# Fitting a helical minibinder to holo-[acyl-carrier-protein] synthase

A β-sheet surface sets greasy side chains beside polar groups, so a binder must cover the former without leaving the latter short of hydrogen bonds. That is the problem on holo-[acyl-carrier-protein] synthase from a Bacillota bacterium, the target of this 71-residue minibinder. All structures and outcomes here are computed predictions, untested by experiment.

Target sequence: MLSAPNRKRSPVQIKGCGVDLIEVARIAGAIKKEKFRQRVYTARERHELKTKRAESWAARFAAKEAVMKALGRGFGQGVSFLDIEISQDEWGKPQVHLQGRTLKLAETLGVGQLFLSLSHTKDLAIAYVIALGEE

Starting binder: SSLASILDKDGNPKKKFTKEDVKLLKKLKKLLEKIMDNIYEQLQSAGFEGMTAEEWVAFVKAQFKEALAKQ

Structure prediction before any mutation:
Amino acid sequence: MLSAPNRKRSPVQIKGCGVDLIEVARIAGAIKKEKFRQRVYTARERHELKTKRAESWAARFAAKEAVMKALGRGFGQGVSFLDIEISQDEWGKPQVHLQGRTLKLAETLGVGQLFLSLSHTKDLAIAYVIALGEE
Amino acid sequence: SSLASILDKDGNPKKKFTKEDVKLLKKLKKLLEKIMDNIYEQLQSAGFEGMTAEEWVAFVKAQFKEALAKQ
């Protein structure tokens, strides 16, 4: 995990960051299974995604993975897919909402905000997360 | 095309790229550039002043290389 560069005079600091790349075809296959959908996506996400192409499902998967990496954790290390909910605001910008143990971990790490960007093609999805917090 | 096609069996970048590998790399570059610009804009809107744009690009490229090597 690469540390953020030394900050000059900012009262907020990068606490972590994560990037995830995923092949859409992998997620397209996986989401055919109800167990996978229920284990990875919240009820709200499944409702929002049911009319979307696999690229959108893959982008949210990548976003969740990127959040876990930004918190310095892998699956089963105090973070969970269902604790991380990706949504869009009224302008279409993606938002990250944490709950449960994952929220508590983020608070313990001093994370005040998570910034997310995601993009995809037919074949690939990428997500990038920056965790910001005060010194 | 797949992310594995640009890596050897040990997870390092291949020494030779096929035409399909080059197409994949160009797609990855485009996606990464879009992500870099978007996050930088969000950081600036939140008042983050710890990096210039040039420092940001270097930071993200280093993270991307590390993430790709761990695929």

Each trial makes substitutions in the template, meaning the best binder so far, and is compared with it. Residues belong to the binder unless identified as the target's.

## Q to Y at position 63

Would Q to Y at position 63 give a better binder? No, it is predicted to be far worse. Q63, on helix 2, rests against target C17 and Y128 and hydrogen-bonds to the latter. With tyrosine, the binder cannot be placed reliably, perhaps because a rigid ring cannot reproduce the amide's fit.

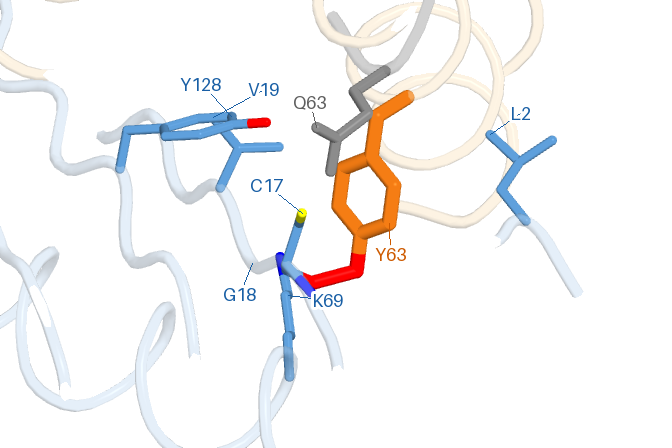
Q to Y at position 63, with the old side chain gray, the new one orange, and target residues including C17 and Y128 blue. Only one of the repeated predictions is pictured each time, with dashes for its possible hydrogen bonds; the description keeps to bonds found in a majority of the models.

## Q to A at position 63

Does Q to A at position 63 weaken the interaction? Yes, the modelled interaction weakens, and its geometry becomes uncertain. Alanine cannot supply the hydrogen bond to target Y128. Since larger and smaller residues both lose, glutamine's reach and polarity probably matter.

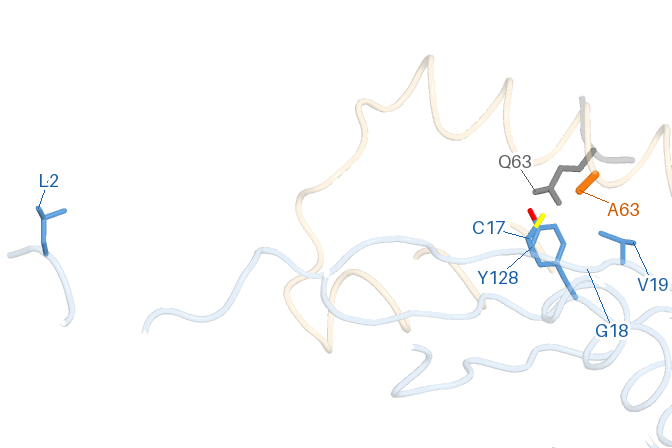
Q to A at position 63, near target C17, V19 and Y128.

## F to S at position 59

Is F to S at position 59 predicted to improve on the template? No, it is a step backward. F59, on helix 2, lies against target C17, whereas the variant has no dependable placement. Small, polar serine may remove hydrophobic support.

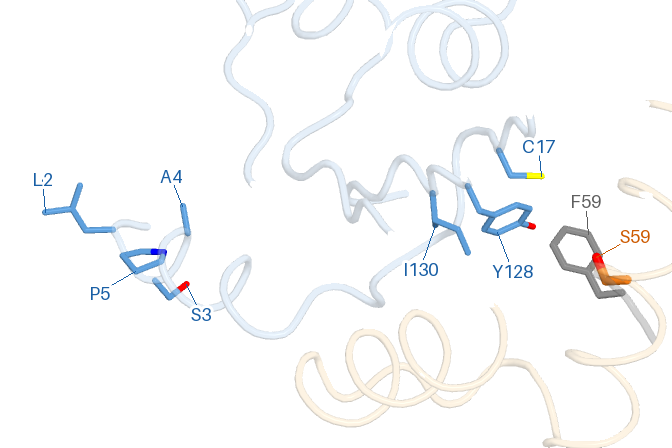
F to S at position 59, near target C17, Y128 and I130.

## L to W at position 43, F to H at position 59

What happens to binding with these two substitutions? Predicted binding falls sharply. L43, on helix 1, covers target F115 and L132, while F59 meets target C17. No clear arrangement emerges for the variant; tryptophan's bulk or histidine's polarity could be responsible.

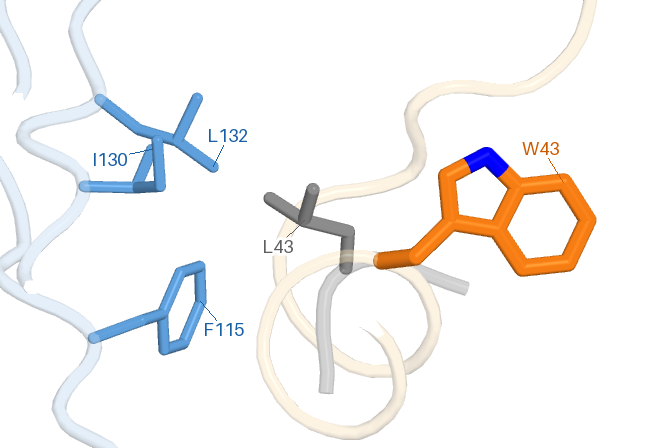
L to W at position 43, overlaid on the template's pose, with target F115, I130 and L132.

## K to L at position 34

Does K to L at position 34 gain or lose affinity? Neither: computed affinity is about the same, and the template stays. K34, on helix 1, grazes target S119, and leucine only brushes target S117 and S119, suggesting a peripheral position. A new backbone hydrogen bond between E49 and target S10 brings no evident benefit.

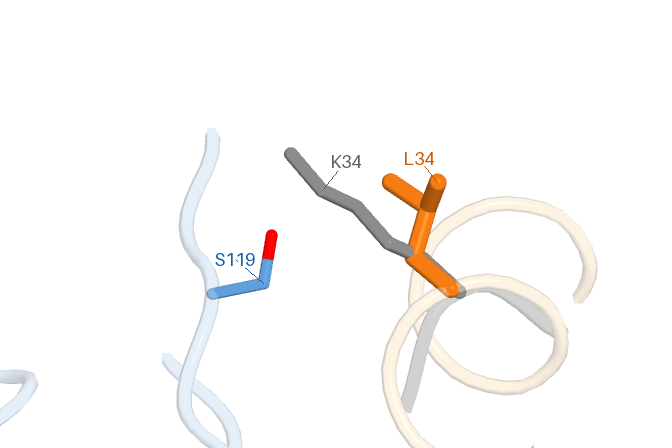
K to L at position 34, beside target S119.

## L to Y at position 43, F to D at 48, E to H at 49, A to F at 67

Would one expect this variant to bind less well than the template? Yes, much weaker binding is expected. L43 and the loop residue F48 cover target F115, L132 and I14; E49 has no steady partner, and A67 skims target V19. Adding polarity over that greasy patch may be costly, but the variant's uncertain structure leaves the cause open.

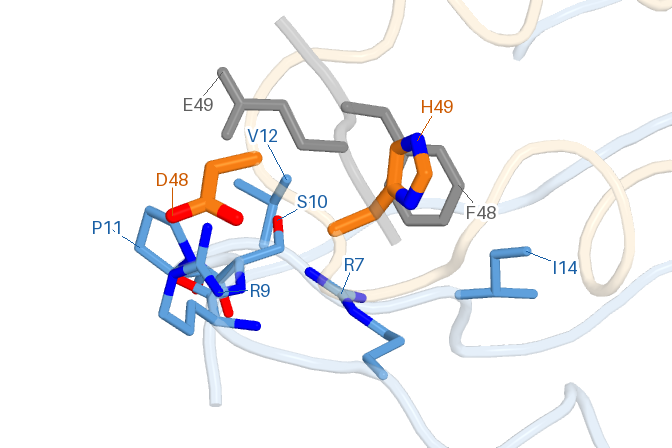
F to D at position 48 and E to H at 49, overlaid on the template's pose, with target S10, V12 and I14.

## G to W at position 50, F to L at position 64

Would this pair make a better binder? No, the prediction is a worse one, without a trustworthy placement. G50 is a loop residue with no lasting target contact, while F64, on helix 2, meets target L21 and I126. Lost loop flexibility or lost aromatic surface could explain it.

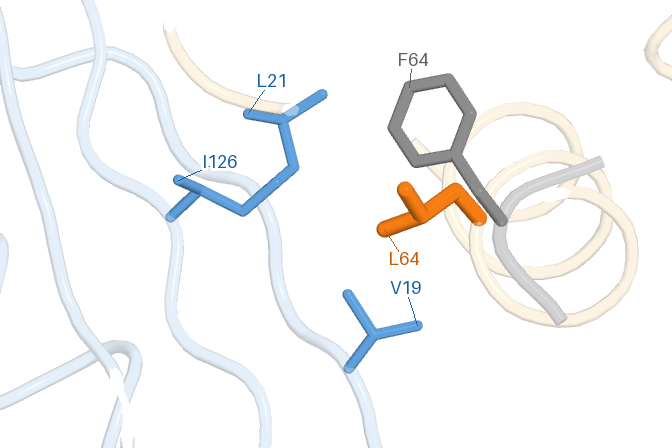
F to L at position 64, near target V19, L21 and I126.

## N to D at position 38

Does N to D at position 38 weaken the interaction? No, the predicted interaction tightens, and D38 enters the template. On helix 1, both residues touch and hydrogen-bond to target S117, so the contacts do not explain the gain. The negative charge may suit nearby target K93.

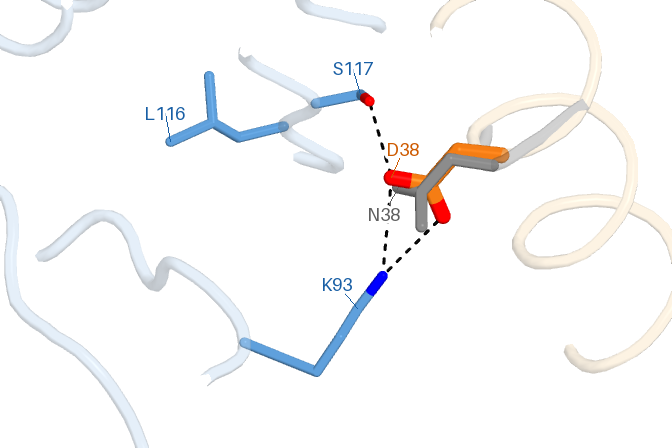
N to D at position 38, with target K93, L116 and S117.

## L to T at position 31, Q to E at position 63

Is this pair predicted to be an improvement? No, it is a large step backward, with no reliable bound structure. L31, on helix 1, spans target S119, H120, T121, L124 and I126. Threonine offers less hydrophobic surface there, and glutamate adds charge where Q63 meets target Y128; either could hurt.

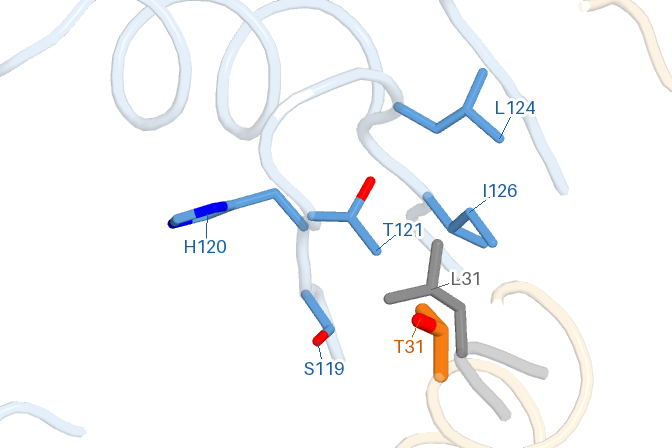
L to T at position 31, near target S119, T121, L124 and I126.

## F to W at position 48

What happens to binding with F to W at position 48? Modelled binding increases greatly, and W48 is carried forward. In this template, F48 contacts target I14 and L132. Tryptophan keeps both and reaches target V12, so its broader ring probably covers this hydrophobic patch more fully.

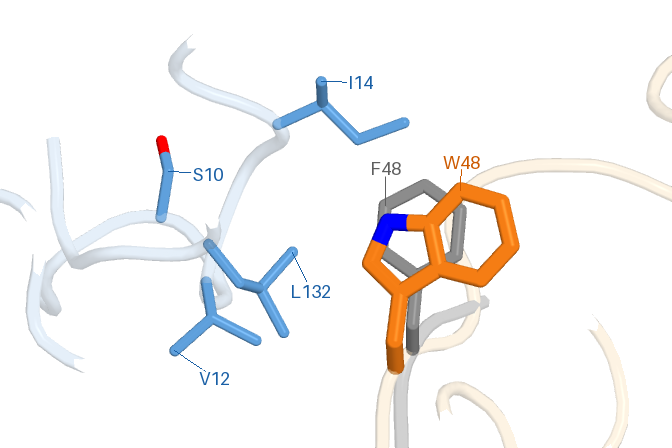
F to W at position 48, with target V12, I14 and L132.

## S to H at position 1, L to W at 3, I to H at 39, Q to M at 71

Does this variant gain or lose affinity? It loses heavily in the prediction, and its placement is unresolved. The terminal S1 and Q71 hardly engage the target. L3, however, sits against target L21, E23 and L124, and I39 against target F115, L116, S117 and Y128, making those two substitutions the likelier causes.

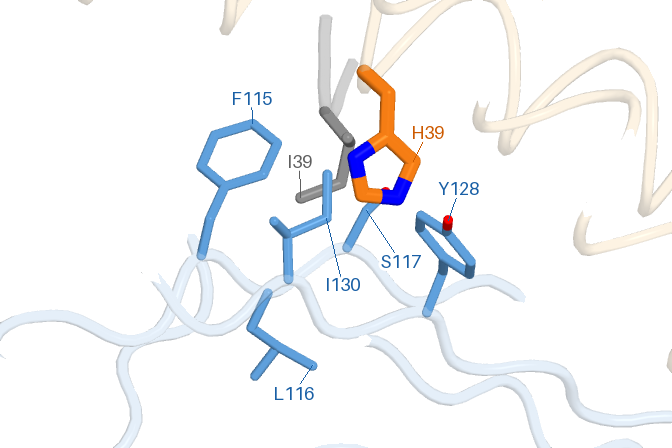
I to H at position 39, near target F115, S117 and Y128.

## L to A at position 31, I to V at position 35

Would one anticipate weaker binding from this pair? Yes, far weaker binding is predicted. A31 only grazes target S119 and I126, giving up leucine's broad coverage. One helical turn along, V35 keeps isoleucine's contacts with target S117, L118, I126 and Y128 and adds target S119. The contacts thus point toward position 31, without isolating it.

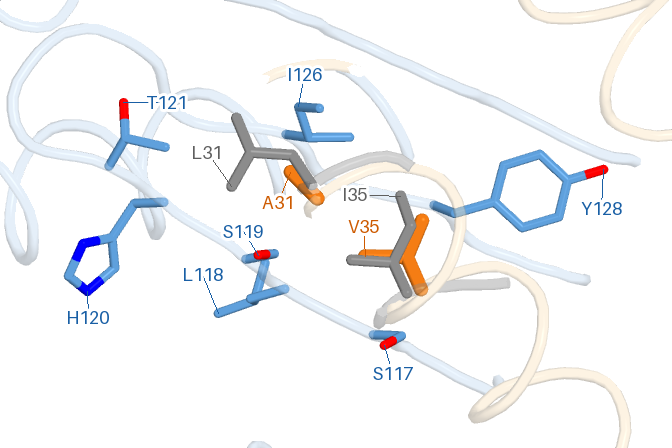
L to A at position 31 and I to V at 35, with target S117, S119, L124 and I126.

## L to E at position 31

Would L to E at position 31 give a better binder? No, the computed result is far worse. Glutamate hydrogen-bonds to target S119 and touches target T121, but leaves target H120, L124 and I126. The binder shifts, and I39 parts from target Y128. A hydrogen bond apparently cannot replace leucine's nonpolar packing.

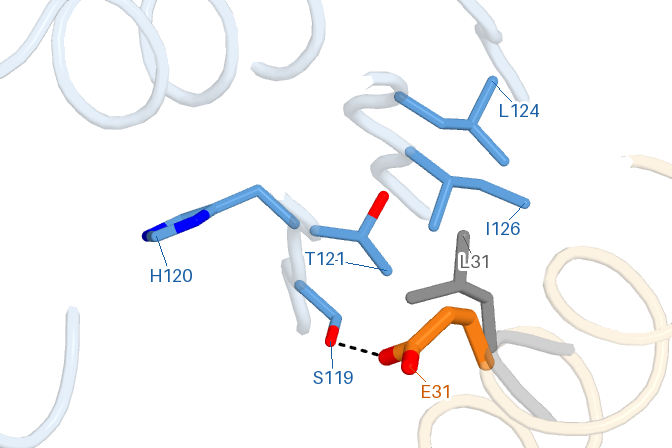
L to E at position 31, beside target S119, T121, L124 and I126.

## I to L at position 6, I to V at position 35

Does this pair weaken the interaction? No, it tightens in the model, and both substitutions join the template. Loop position 6 has no steady target contact either way, and V35 retains isoleucine's partners. Elsewhere, L32 reaches target I126, I39 reaches target I130, and D38 forms a salt bridge with target K93. Smaller valine may let the helix settle closer, though L6 could contribute.

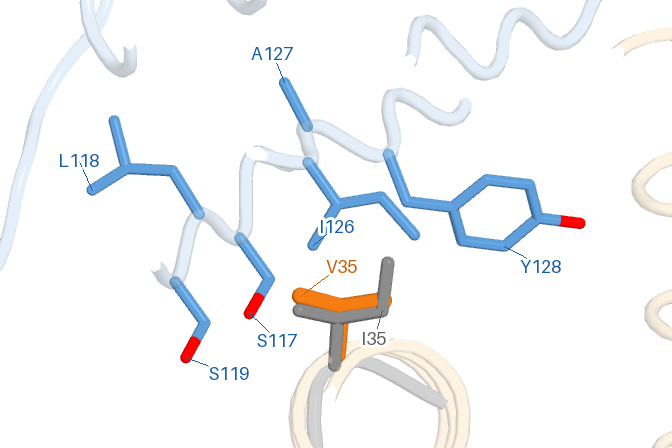
I to V at position 35, with target S117, L118, I126 and Y128.

## W to M at position 48, Q to V at position 63

Is this variant predicted to improve on the template? No, it is a major setback. M48 touches target V12 and L132 but loses target I14. V63 meets target I126 instead of target C17 and Y128, forfeiting the hydrogen bond. Both losses plausibly contribute.

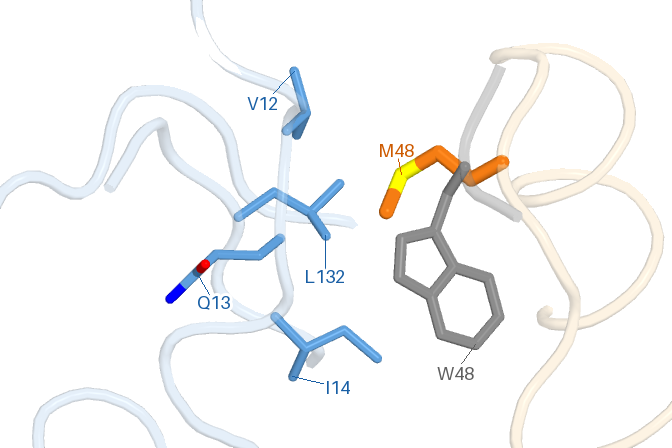
W to M at position 48, near target V12, I14 and L132.

## S to N at position 2, V to L at 35, V to D at 60, L to F at 68

What do these substitutions do to binding? Predicted binding decreases. N2 gains a backbone hydrogen bond with target E23, L35 adds target S119 and A127, and D60 hydrogen-bonds to target Y128, which valine simply lay against. Meanwhile, position 68 loses its light touch on target L21, and F64 leaves target I126. Crowding at 35 or burying charge at 60 may outweigh the additions.

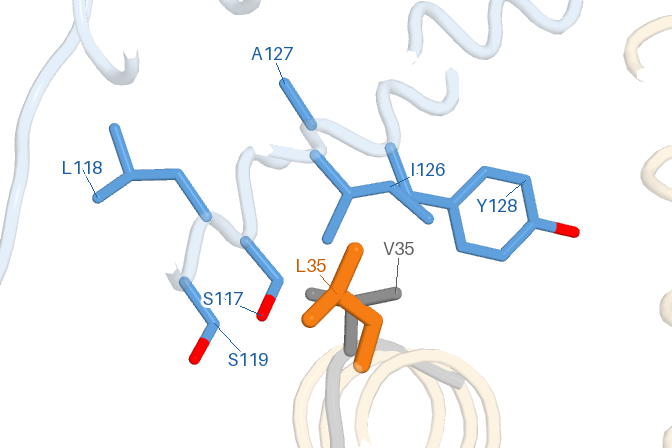
V to L at position 35, with target S119, I126, A127 and Y128.

## K to E at position 27

Does K to E at position 27 gain or lose affinity? Neither: modelled affinity is essentially unchanged, so the template keeps K27. On helix 1, a salt bridge with target D123 becomes a pairing of like charges, while contact with target L124 persists. D38's bridge to target K93 also disappears, suggesting that neither bridge contributes much.

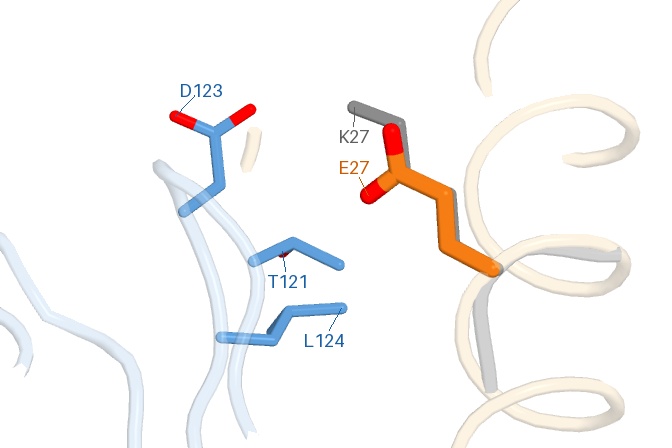
K to E at position 27, beside target T121, D123 and L124.

## K to E at position 27, L to R at 32, S to K at 45, K to A at 70

Would one expect this variant to bind less well? No, better binding is expected, and all four substitutions are kept. E27 hydrogen-bonds to target T121, despite lying near target D123. R32 only brushes leucine's former partner, target I126, and positions 45 and 70 remain without steady contacts. F64 gains target V19 and Y128, and A67 gains target L21. Helix 2 may therefore sit better, but no single substitution can take the credit.

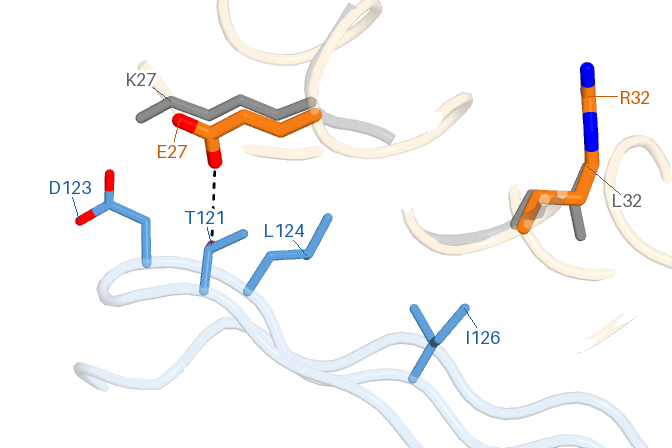
K to E at position 27 and L to R at 32, with target T121, D123, L124 and I126.

## What this target wants from a binder

That variant is the best overall, predicted to bind far better than the starting design.

Final binder: SSLASLLDKDGNPKKKFTKEDVKLLKELKKLREKVMDDIYEQLQKAGWEGMTAEEWVAFVKAQFKEALAAQ

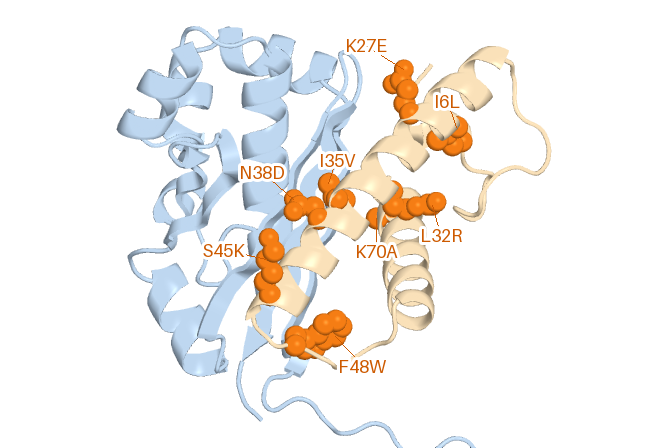
The final complex, with the target pale blue, the binder pale orange, and side chains that differ from the start as orange spheres.

The predictions favor a hydrophobic face laid across the sheet. L3, L28, L31, V35, I39 and L43 cover the surface from target L21 and L124 to target F115 and L132, supported by W56, V60 and F64 on helix 2. Single substitutions support leucine over glutamate at 31, phenylalanine over serine at 59, and especially tryptophan at 48, against target V12, I14 and L132.

They also favor well-placed polar groups: aspartate at 38 for target S117 and glutamine at 63 for target Y128. Positions 27 and 34 appear more tolerant.

The predictions argue against replacing Q63, or making position 31 small or charged. More tentatively, since these changes come only in combinations, they disfavor large aromatics at 43 and polar residues at 39, 48 or 60.